The target is the luciferase-like monooxygenase from Nonomuraea.

Target sequence: MTERVKVGVVLPRPSDDPGEWLSDAVAFEAAGADALWVEHGAAPSLDPLTLTAALAALTYRSLLVVAVPEPSQPPVLATVERLSRGRLTLITGTTDVAGVGRWVSAAVPPGRAAWRETLRLAAERGDHGVLVPADPRLLDLLRNPDDPGGRHDLQLAQG

Starting minibinder sequence: SEPERAEEEIVDQFYEIFQSFRDPELLARLLFALRAFFSPASVARLARRLLARPGVGEEFRRLFERHLREVEAQ

Structure prediction before any mutation:
Amino acid sequence: MTERVKVGVVLPRPSDDPGEWLSDAVAFEAAGADALWVEHGAAPSLDPLTLTAALAALTYRSLLVVAVPEPSQPPVLATVERLSRGRLTLITGTTDVAGVGRWVSAAVPPGRAAWRETLRLAAERGDHGVLVPADPRLLDLLRNPDDPGGRHDLQLAQG
Amino acid sequence: SEPERAEEEIVDQFYEIFQSFRDPELLARLLFALRAFFSPASVARLARRLLARPGVGEEFRRLFERHLREVEAQ
């Protein structure tokens, strides 16, 4: 039994279409992302905690790591925590977040070989996970894990 | 009461978030998930507002109702 490198997806900042943003987030979880990472910045156009509540309601397994400047609405926070069912981590100003582990940013891989190399290097460094920007290319790689370093090689060999 | 007022504020903000949302399966999943934490009246009001949006036609309503029944049958 070996602990694998986790995959975190950095969602874009929410924009004028939060429905599509949420649909993309759900798609990444369904494809196997281990964490969804959200950075709202200093002047978000939508209330960060309320959007996080919606995200928590629509996801089931992924860790939700949400960077907010200052969460100060206790009833909303309580609701988000209930909807997240233990998956929520709020980051409020420190870069060292205990309990989240070491997550290292990586570029969107141009293809499967680069993706395998990204994961291999992260494993060699002992990283808990990699953070990759949300991108259709990443989504395709996650949905089709043909050779991310394991069992899926055997399935492809039949072709 | 204060809990009910906070609940309604959150549910109203969900309408703002989802008013452009066009996926009937995800909408059904959202509303079912909210039933575990919010009153049936608040969730029903949100559903009625979302189904009353411009561009929501009979096909969307039919698919939404089918997905909701499927989730409820779990």
């Amino acid at each position: 039994m070996t602990e694998r490198v986790k995959v975190g997806v950095v969602l874009p900042r929410p924009s004028d279409d939060p429905g599509e943003w949420l649909s993309d987030a759900v798609a990444f979880e369904a494809a196997g992302a281990d964490a969804l990472w959200v950075e709202h910045g200093a002047a978000p156009s939508l209330d960060p905690l309320t959007l996080t509540a919606a995200l928590a309601a629509l996801t089931y397994r992924s860790l939700l790591v949400v960077a907010v400047p200052e969460p100060s609405q206790p009833p909303v926070l309580a609701t988000v925590e209930r909807l997240s069912r233990g998956r929520l981590t709020l980051i409020t100003g420190t870069t060292d977040v205990a309990g989240v582990g070491r997550w290292v940013s990586a570029a969107v891989p141009p293809g499967r070989a680069a993706w395998r190399e990204t994961l291999r290097l992260a494993a060699e460094r002992g990283d808990h996970g990699v953070l990759v920007p949300a991108d259709p290319r990443l989504l395709d790689l996650l949905r089709n894990p043909d050779d991310p370093g394991g069992r899926h090689d055997l399935q492809l060999a039949q072709g | 009461s204060e809990p009910e007022r906070a609940e309604e504020e959150i549910v109203d903000q969900f309408y703002e978030i989802f008013q452009s949302f066009r996926d009937p399966e995800l909408l059904a999943r959202l509303l079912f998930a909210l039933r575990a934490f919010f009153s049936p009246a608040s969730v029903a009001r949100l559903a009625r507002r979302l189904l009353a949006r411009p561009g929501v036609g009979e096909e969307f309503r039919r698919l939404f109702e089918r997905h909701l029944r499927e989730v409820e049958a779990q």

All structures and binding effects described here are computed, not measured.

Is the F14M and L30Y mutant worth pursuing for binding, given that the binder's Phe14 rests on target Thr50, Ala53 and Ala54, and its Leu30 on target Leu58?

No, it is predicted to bind worse, so the starting design remains the running best. The mutant cannot be placed reliably on the target, leaving its contacts unknown. Methionine gives up a flat ring in the first helix and tyrosine adds bulk and a hydroxyl in the second. Either could spoil the fit.

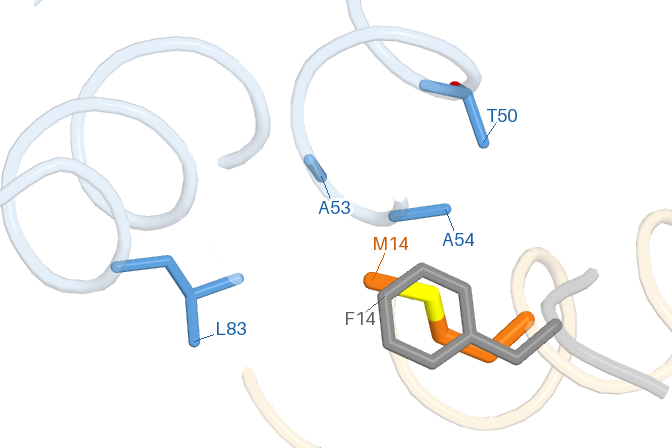
F14M is shown with target Thr50, Ala53, Ala54 and Leu83, with the old side chain gray, the new one orange and target residues blue. Throughout, dashed lines are the polar contacts of just the one model drawn; the discussion ignores those that don't recur across predictions.

Does R29Y, which replaces a second-helix arginine hydrogen-bonded to target Tyr60, disrupt the binder's association with the target?

Yes, association is predicted to suffer, and the swap is dropped. No trustworthy bound structure emerges. Arginine carries hydrogen-bond donors on a long, flexible arm, and a stiffer tyrosine may be unable to reach the same partner.

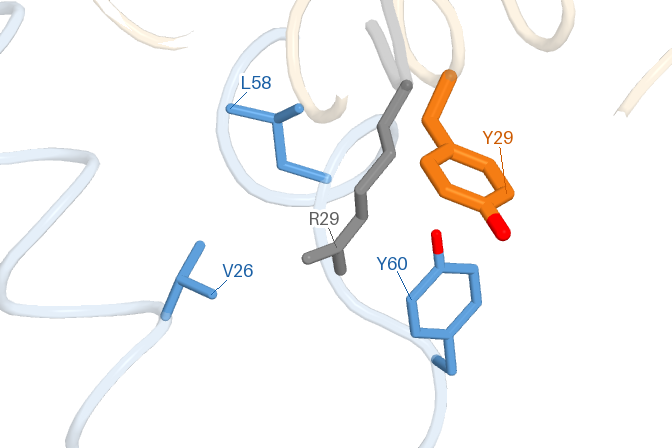
R29Y is shown with target Val26, Leu58 and Tyr60.

Should I prioritize A36Q with F37V in the binder's second helix, where Ala36 grazes target Arg85 and Phe37 lies against target Arg82 and Leu83?

Yes, predicted binding rises, and this mutant becomes the running best. Gln36 only brushes target Arg82. Val37 keeps both of the ring's partners, adds target Thr79, and forms a backbone hydrogen bond to Arg82. A smaller hydrophobic side chain may let the helix settle closer, although the swaps arrive together and neither can take sole credit.

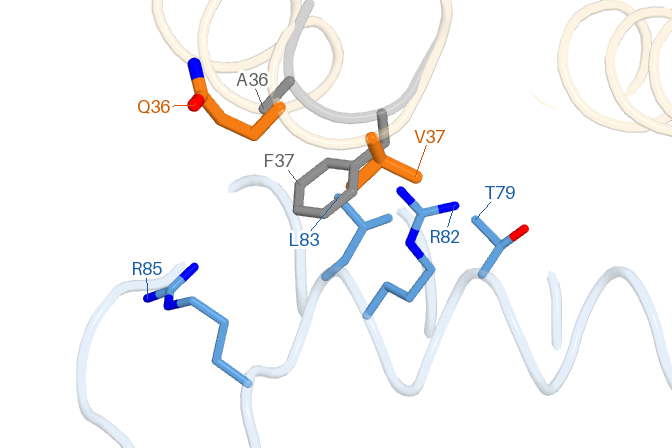
F37V and A36Q are shown with target Thr79, Arg82, Leu83 and Arg85.

How does I17V change affinity, when the binder's Ile17 reaches from the first helix to target Pro18, Thr50 and Leu51?

Predicted affinity is about the same, and the running best keeps isoleucine. Valine meets the same target residues. Both side chains are branched and hydrophobic, so the extra carbon of isoleucine seems to add little here.

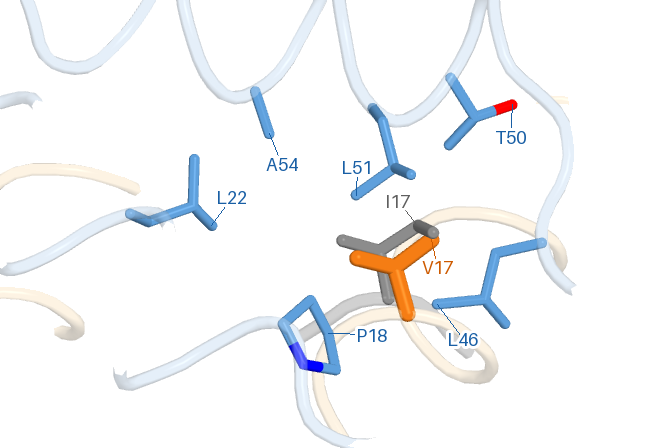
I17V is shown with target residues including Pro18, Thr50 and Leu51.

Does S20K, at a first-helix serine in light contact with target Asp17 and Pro18, make this a better binder?

No, it is predicted to be much the same, and serine stays. Lys20 finds no lasting partner on the target. A salt bridge to Asp17 might seem within reach, but a flexible lysine at the rim of an interface may be just as well accommodated by water.

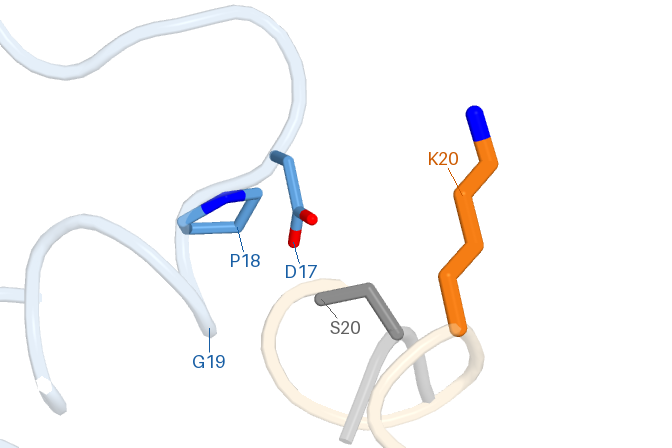
S20K is shown with target Asp17, Pro18 and Gly19.

Does F38N, which replaces a binder loop phenylalanine leaning on target Thr79, strengthen binding?

No, computed binding gets weaker, and Phe38 is retained. Asparagine makes no consistent contact with the target. Elsewhere, binder Phe18 loses target Leu22 and Ala54, while binder Ser20 settles against target Pro18. The small polar amide probably cannot cover Thr79 as the ring does, and the distant changes suggest that the ring also helps set how the binder sits.

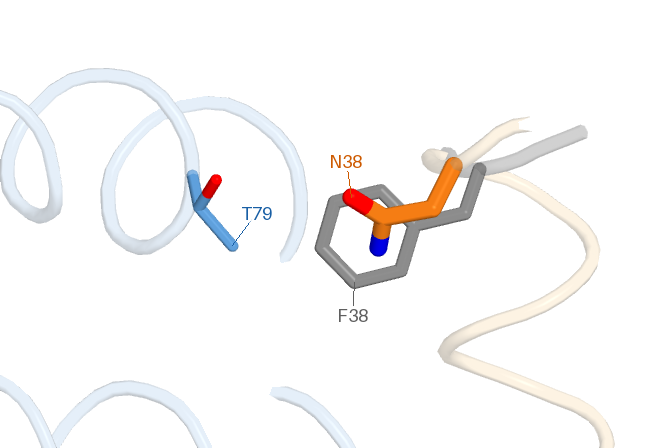
F38N is shown with target Thr79.

Is the I10M mutant worth pursuing for binding, given that Ile10 in the binder's first helix sits against target Pro75 and Val76?

Yes, it is predicted to bind better and becomes the running best. Met10 keeps target Val76 and trades Pro75 for Thr79, while binder Phe18 gains contact with target Leu58. Methionine is still hydrophobic but is longer and unbranched, which may let it lie more comfortably along this target helix.

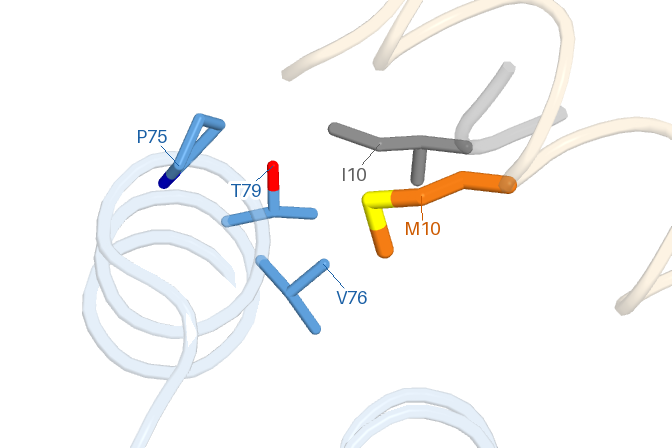
I10M is shown with target Pro75, Val76 and Thr79.

Does F21M disrupt association, considering that Phe21, in the loop after the binder's first helix, covers target Gly19?

No, association is predicted to improve, and the swap joins the running best. Met21 itself only skims target Gly19 and Leu58. Binder Ser20 gains contact with target Pro18 and a hydrogen bond to the Gly19 backbone, and binder Leu30 gains target Ala54. In exchange, binder Gln13 loses its hydrogen bond to target Thr50, and binder Ile17 and Phe18 lose target Pro18 and Leu22, respectively. Removing the rigid ring may let the neighboring residues reseat, though these mixed changes give no clear explanation.

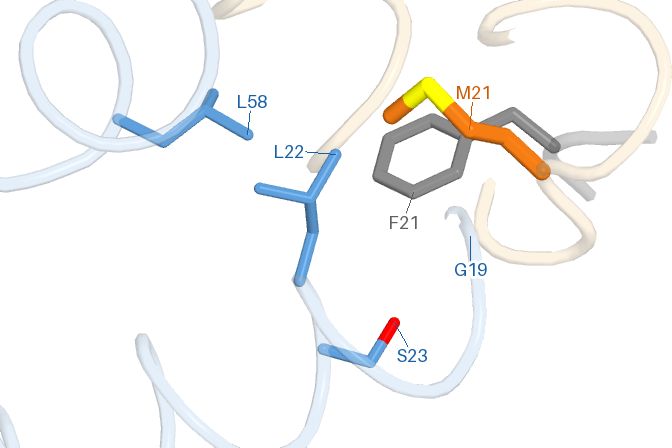
F21M is shown with target Gly19, Leu22, Ser23 and Leu58.

Should I prioritize P3Q, which replaces a proline at the start of the binder's first helix that just reaches target Pro75?

There is no particular reason to, since predicted binding is about level, and proline stays. Gln3 makes the same faint contact. This position probably lies too far toward the edge for either side chain to matter much.

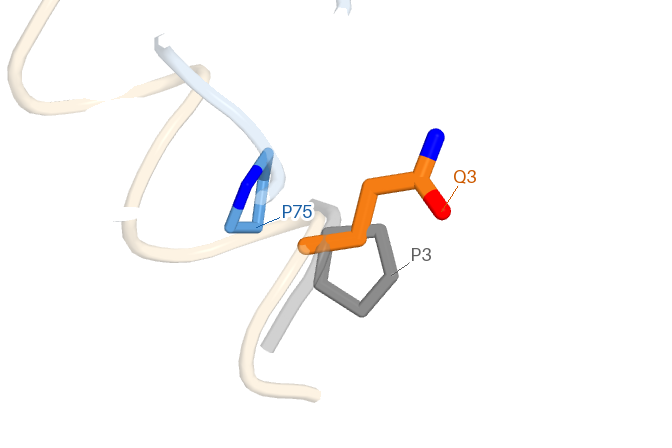
P3Q is shown with target Pro75.

How does R22Q change affinity, when the binder's loop residue Arg22 forms a salt bridge with target Asp17?

It is expected to leave affinity about where it is, so the running best stands. Neutral Gln22 loses the bridge and finds no stable replacement. Exposed charge pairs often yield little net benefit because water competes for both partners, which may be the case here.

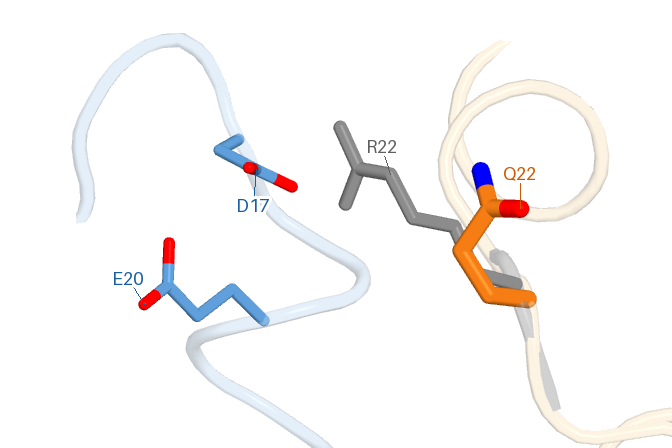
R22Q is shown with target Asp17 and Glu20.

Do D23N and Q36G make this a better binder, given that its loop residue Asp23 has no regular target partner and its Gln36 makes a backbone hydrogen bond to target Arg82?

No, it is no different in the predictions, and neither swap is kept. Asn23 also stays clear of the target, and Gly36 preserves the bond to Arg82. A bond made through the backbone needs no particular side chain, which probably explains the tolerance.

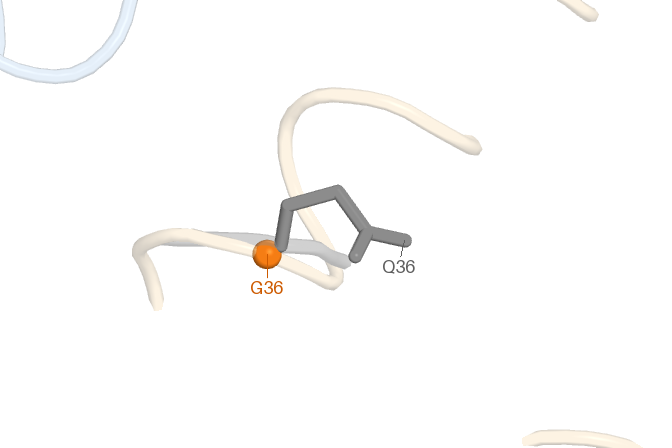
Q36G is shown, with no target residue near enough to be drawn.

Do R22K and A44I strengthen binding, when the binder's Arg22 pairs with target Asp17 and its third-helix Ala44 has no persistent contact with the target?

No, modelled binding stays about the same, and both swaps are left behind. Lys22 keeps the positive charge but does not hold the salt bridge, and Ile44 does not engage the target. As with glutamine at position 22, the result suggests that the bridge is dispensable.

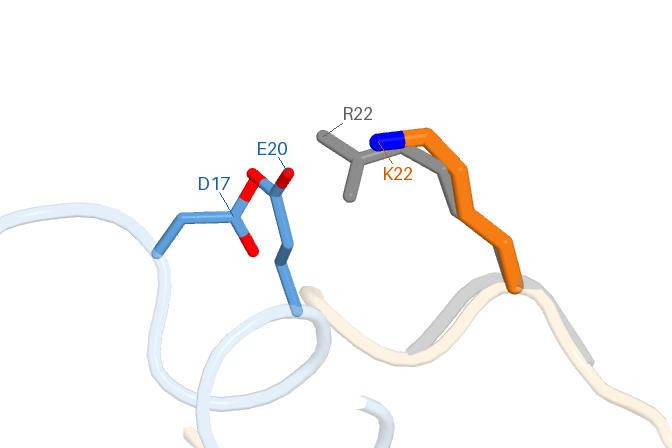
R22K is shown with target Asp17 and Glu20.

Is the L26H mutant worth pursuing, given that Leu26 in the binder's second helix rests against target Ser23 and Val26?

Not for binding, which is predicted to be essentially unchanged, so leucine remains. His26 touches the same residues. Binder Ile17 gains target Ala54 and binder Arg29 gains target Leu58, while binder Phe14 loses target Ala53 and binder Leu30 loses target Leu58. A partly polar patch may suit histidine as well as leucine, and the other shifts may cancel.

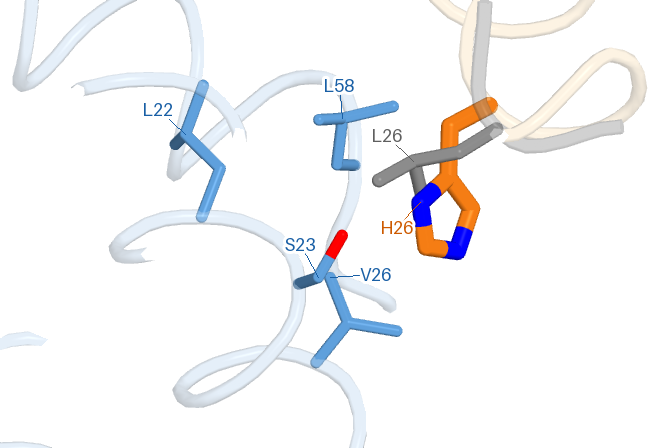
L26H is shown with target Leu22, Ser23, Val26 and Leu58.

Do Q13K and L30K disrupt association, when the binder's Gln13 lies against target Leu46, Asp47 and Thr50 and hydrogen-bonds to the Asp47 backbone, and its Leu30 covers target Ala54 and Leu58?

Yes, predicted association is severely disrupted, and the running best is unchanged. The mutant has no dependable bound arrangement to inspect. Lys30 would bring a charge onto a nonpolar patch, where shedding water is costly, and Lys13 may not reproduce the fit of glutamine's amide in the first helix. The loss cannot be assigned to either swap alone.

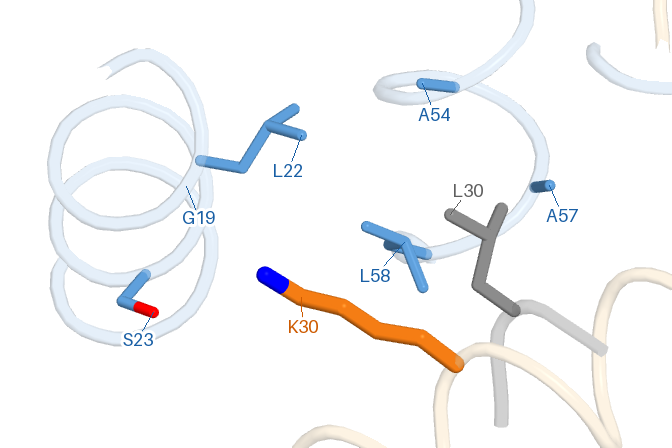
L30K is shown with target residues including Ala54, Ala57 and Leu58.

Should I prioritize A33L, at a second-helix alanine of the binder that faces and touches target Ala57?

No, deprioritize it, because predicted binding falls sharply. Alanine stays in the running best. Leu33 still meets target Ala57, and binder Phe18 gains target Leu22, Ala54 and Leu58, but binder Ser20 loses target Pro18 and binder Leu30 loses target Ala54. Facing alanines allow helices to approach closely, so leucine probably acts as a wedge that shifts the binder. New contacts elsewhere need not mean a better fit.

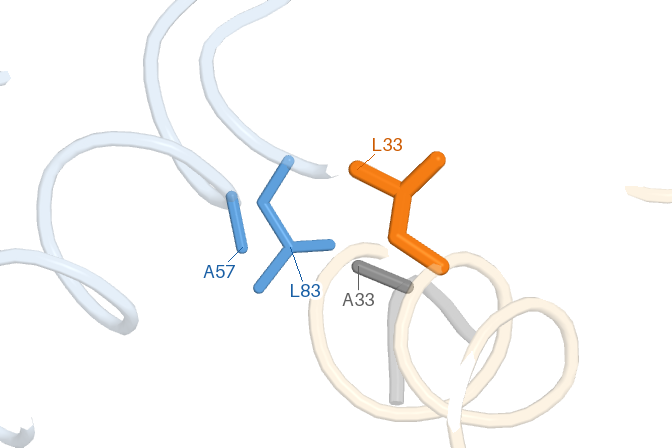
A33L is shown with target Ala57 and Leu83.

How does Q36G on its own change affinity, given the backbone hydrogen bond from the binder's Gln36 to target Arg82?

Computed affinity hardly moves, and glutamine is kept. Gly36 holds the same bond, as it does alongside D23N. The glutamine side chain therefore appears to contribute little to the running best.

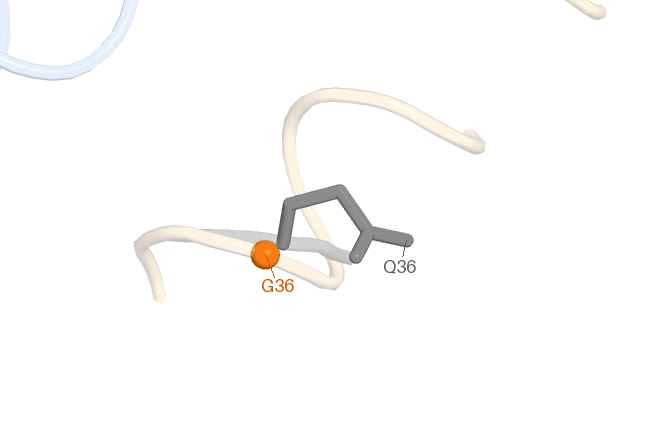
Q36G is shown without target residues, as none lies close enough to be drawn.

Does F14R, which replaces the binder's first-helix ring lying over target Thr50, Ala53 and Ala54, make this a better binder?

No, it is predicted to be a far worse one, and Phe14 stays. No reliable complex is found, so the new contacts are unknown. These small target side chains form a largely nonpolar surface with no negative charge to balance a buried arginine. A preference for the ring would also fit the poorer F14M mutant, although that one carries L30Y too.

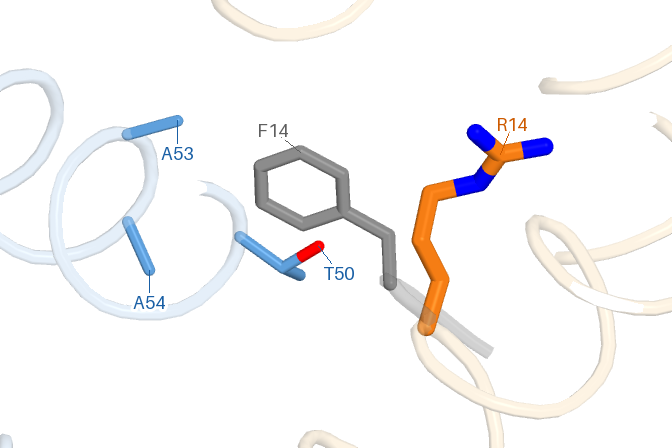
F14R is shown with target Thr50, Ala53 and Ala54.

Which design comes out best overall?

It is the one carrying I10M, F21M, A36Q and F37V. It is predicted to bind far better than the starting design, and its interface is modelled with confidence.

Final sequence: SEPERAEEEMVDQFYEIFQSMRDPELLARLLFALRQVFSPASVARLARRLLARPGVGEEFRRLFERHLREVEAQ

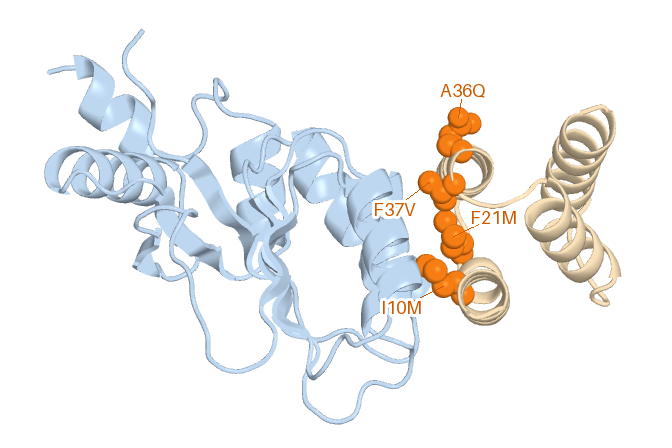
The whole final complex is shown with the target pale blue, the binder pale orange and the side chains that differ from the start as orange spheres.

What does this target want from a binder?

The predictions favor a closely fitted, mostly hydrophobic face built from two helices. The clearest preferences are Phe14 over target Thr50, Ala53 and Ala54, and a small Ala33 opposite target Ala57. Around target Thr79, they favor a flexible Met10, an aromatic Phe38 and a compact Val37, though the benefit of valine is seen only together with A36Q. Methionine is also preferred to phenylalanine at binder position 21.

Arg29, hydrogen-bonded to target Tyr60, is worth keeping. So, on the weaker evidence of paired swaps, are a polar Gln13 at the backbone of target Asp47 and a nonpolar Leu30 against target Ala54 and Leu58. Binder positions 3, 17, 20, 22, 23, 26 and 44 tolerate the swaps tried without predicted gain, and position 36 accepts glycine.

The predictions argue against putting charge into the hydrophobic center, adding bulk at binder position 33, or trading the ring at position 38 for a small polar side chain.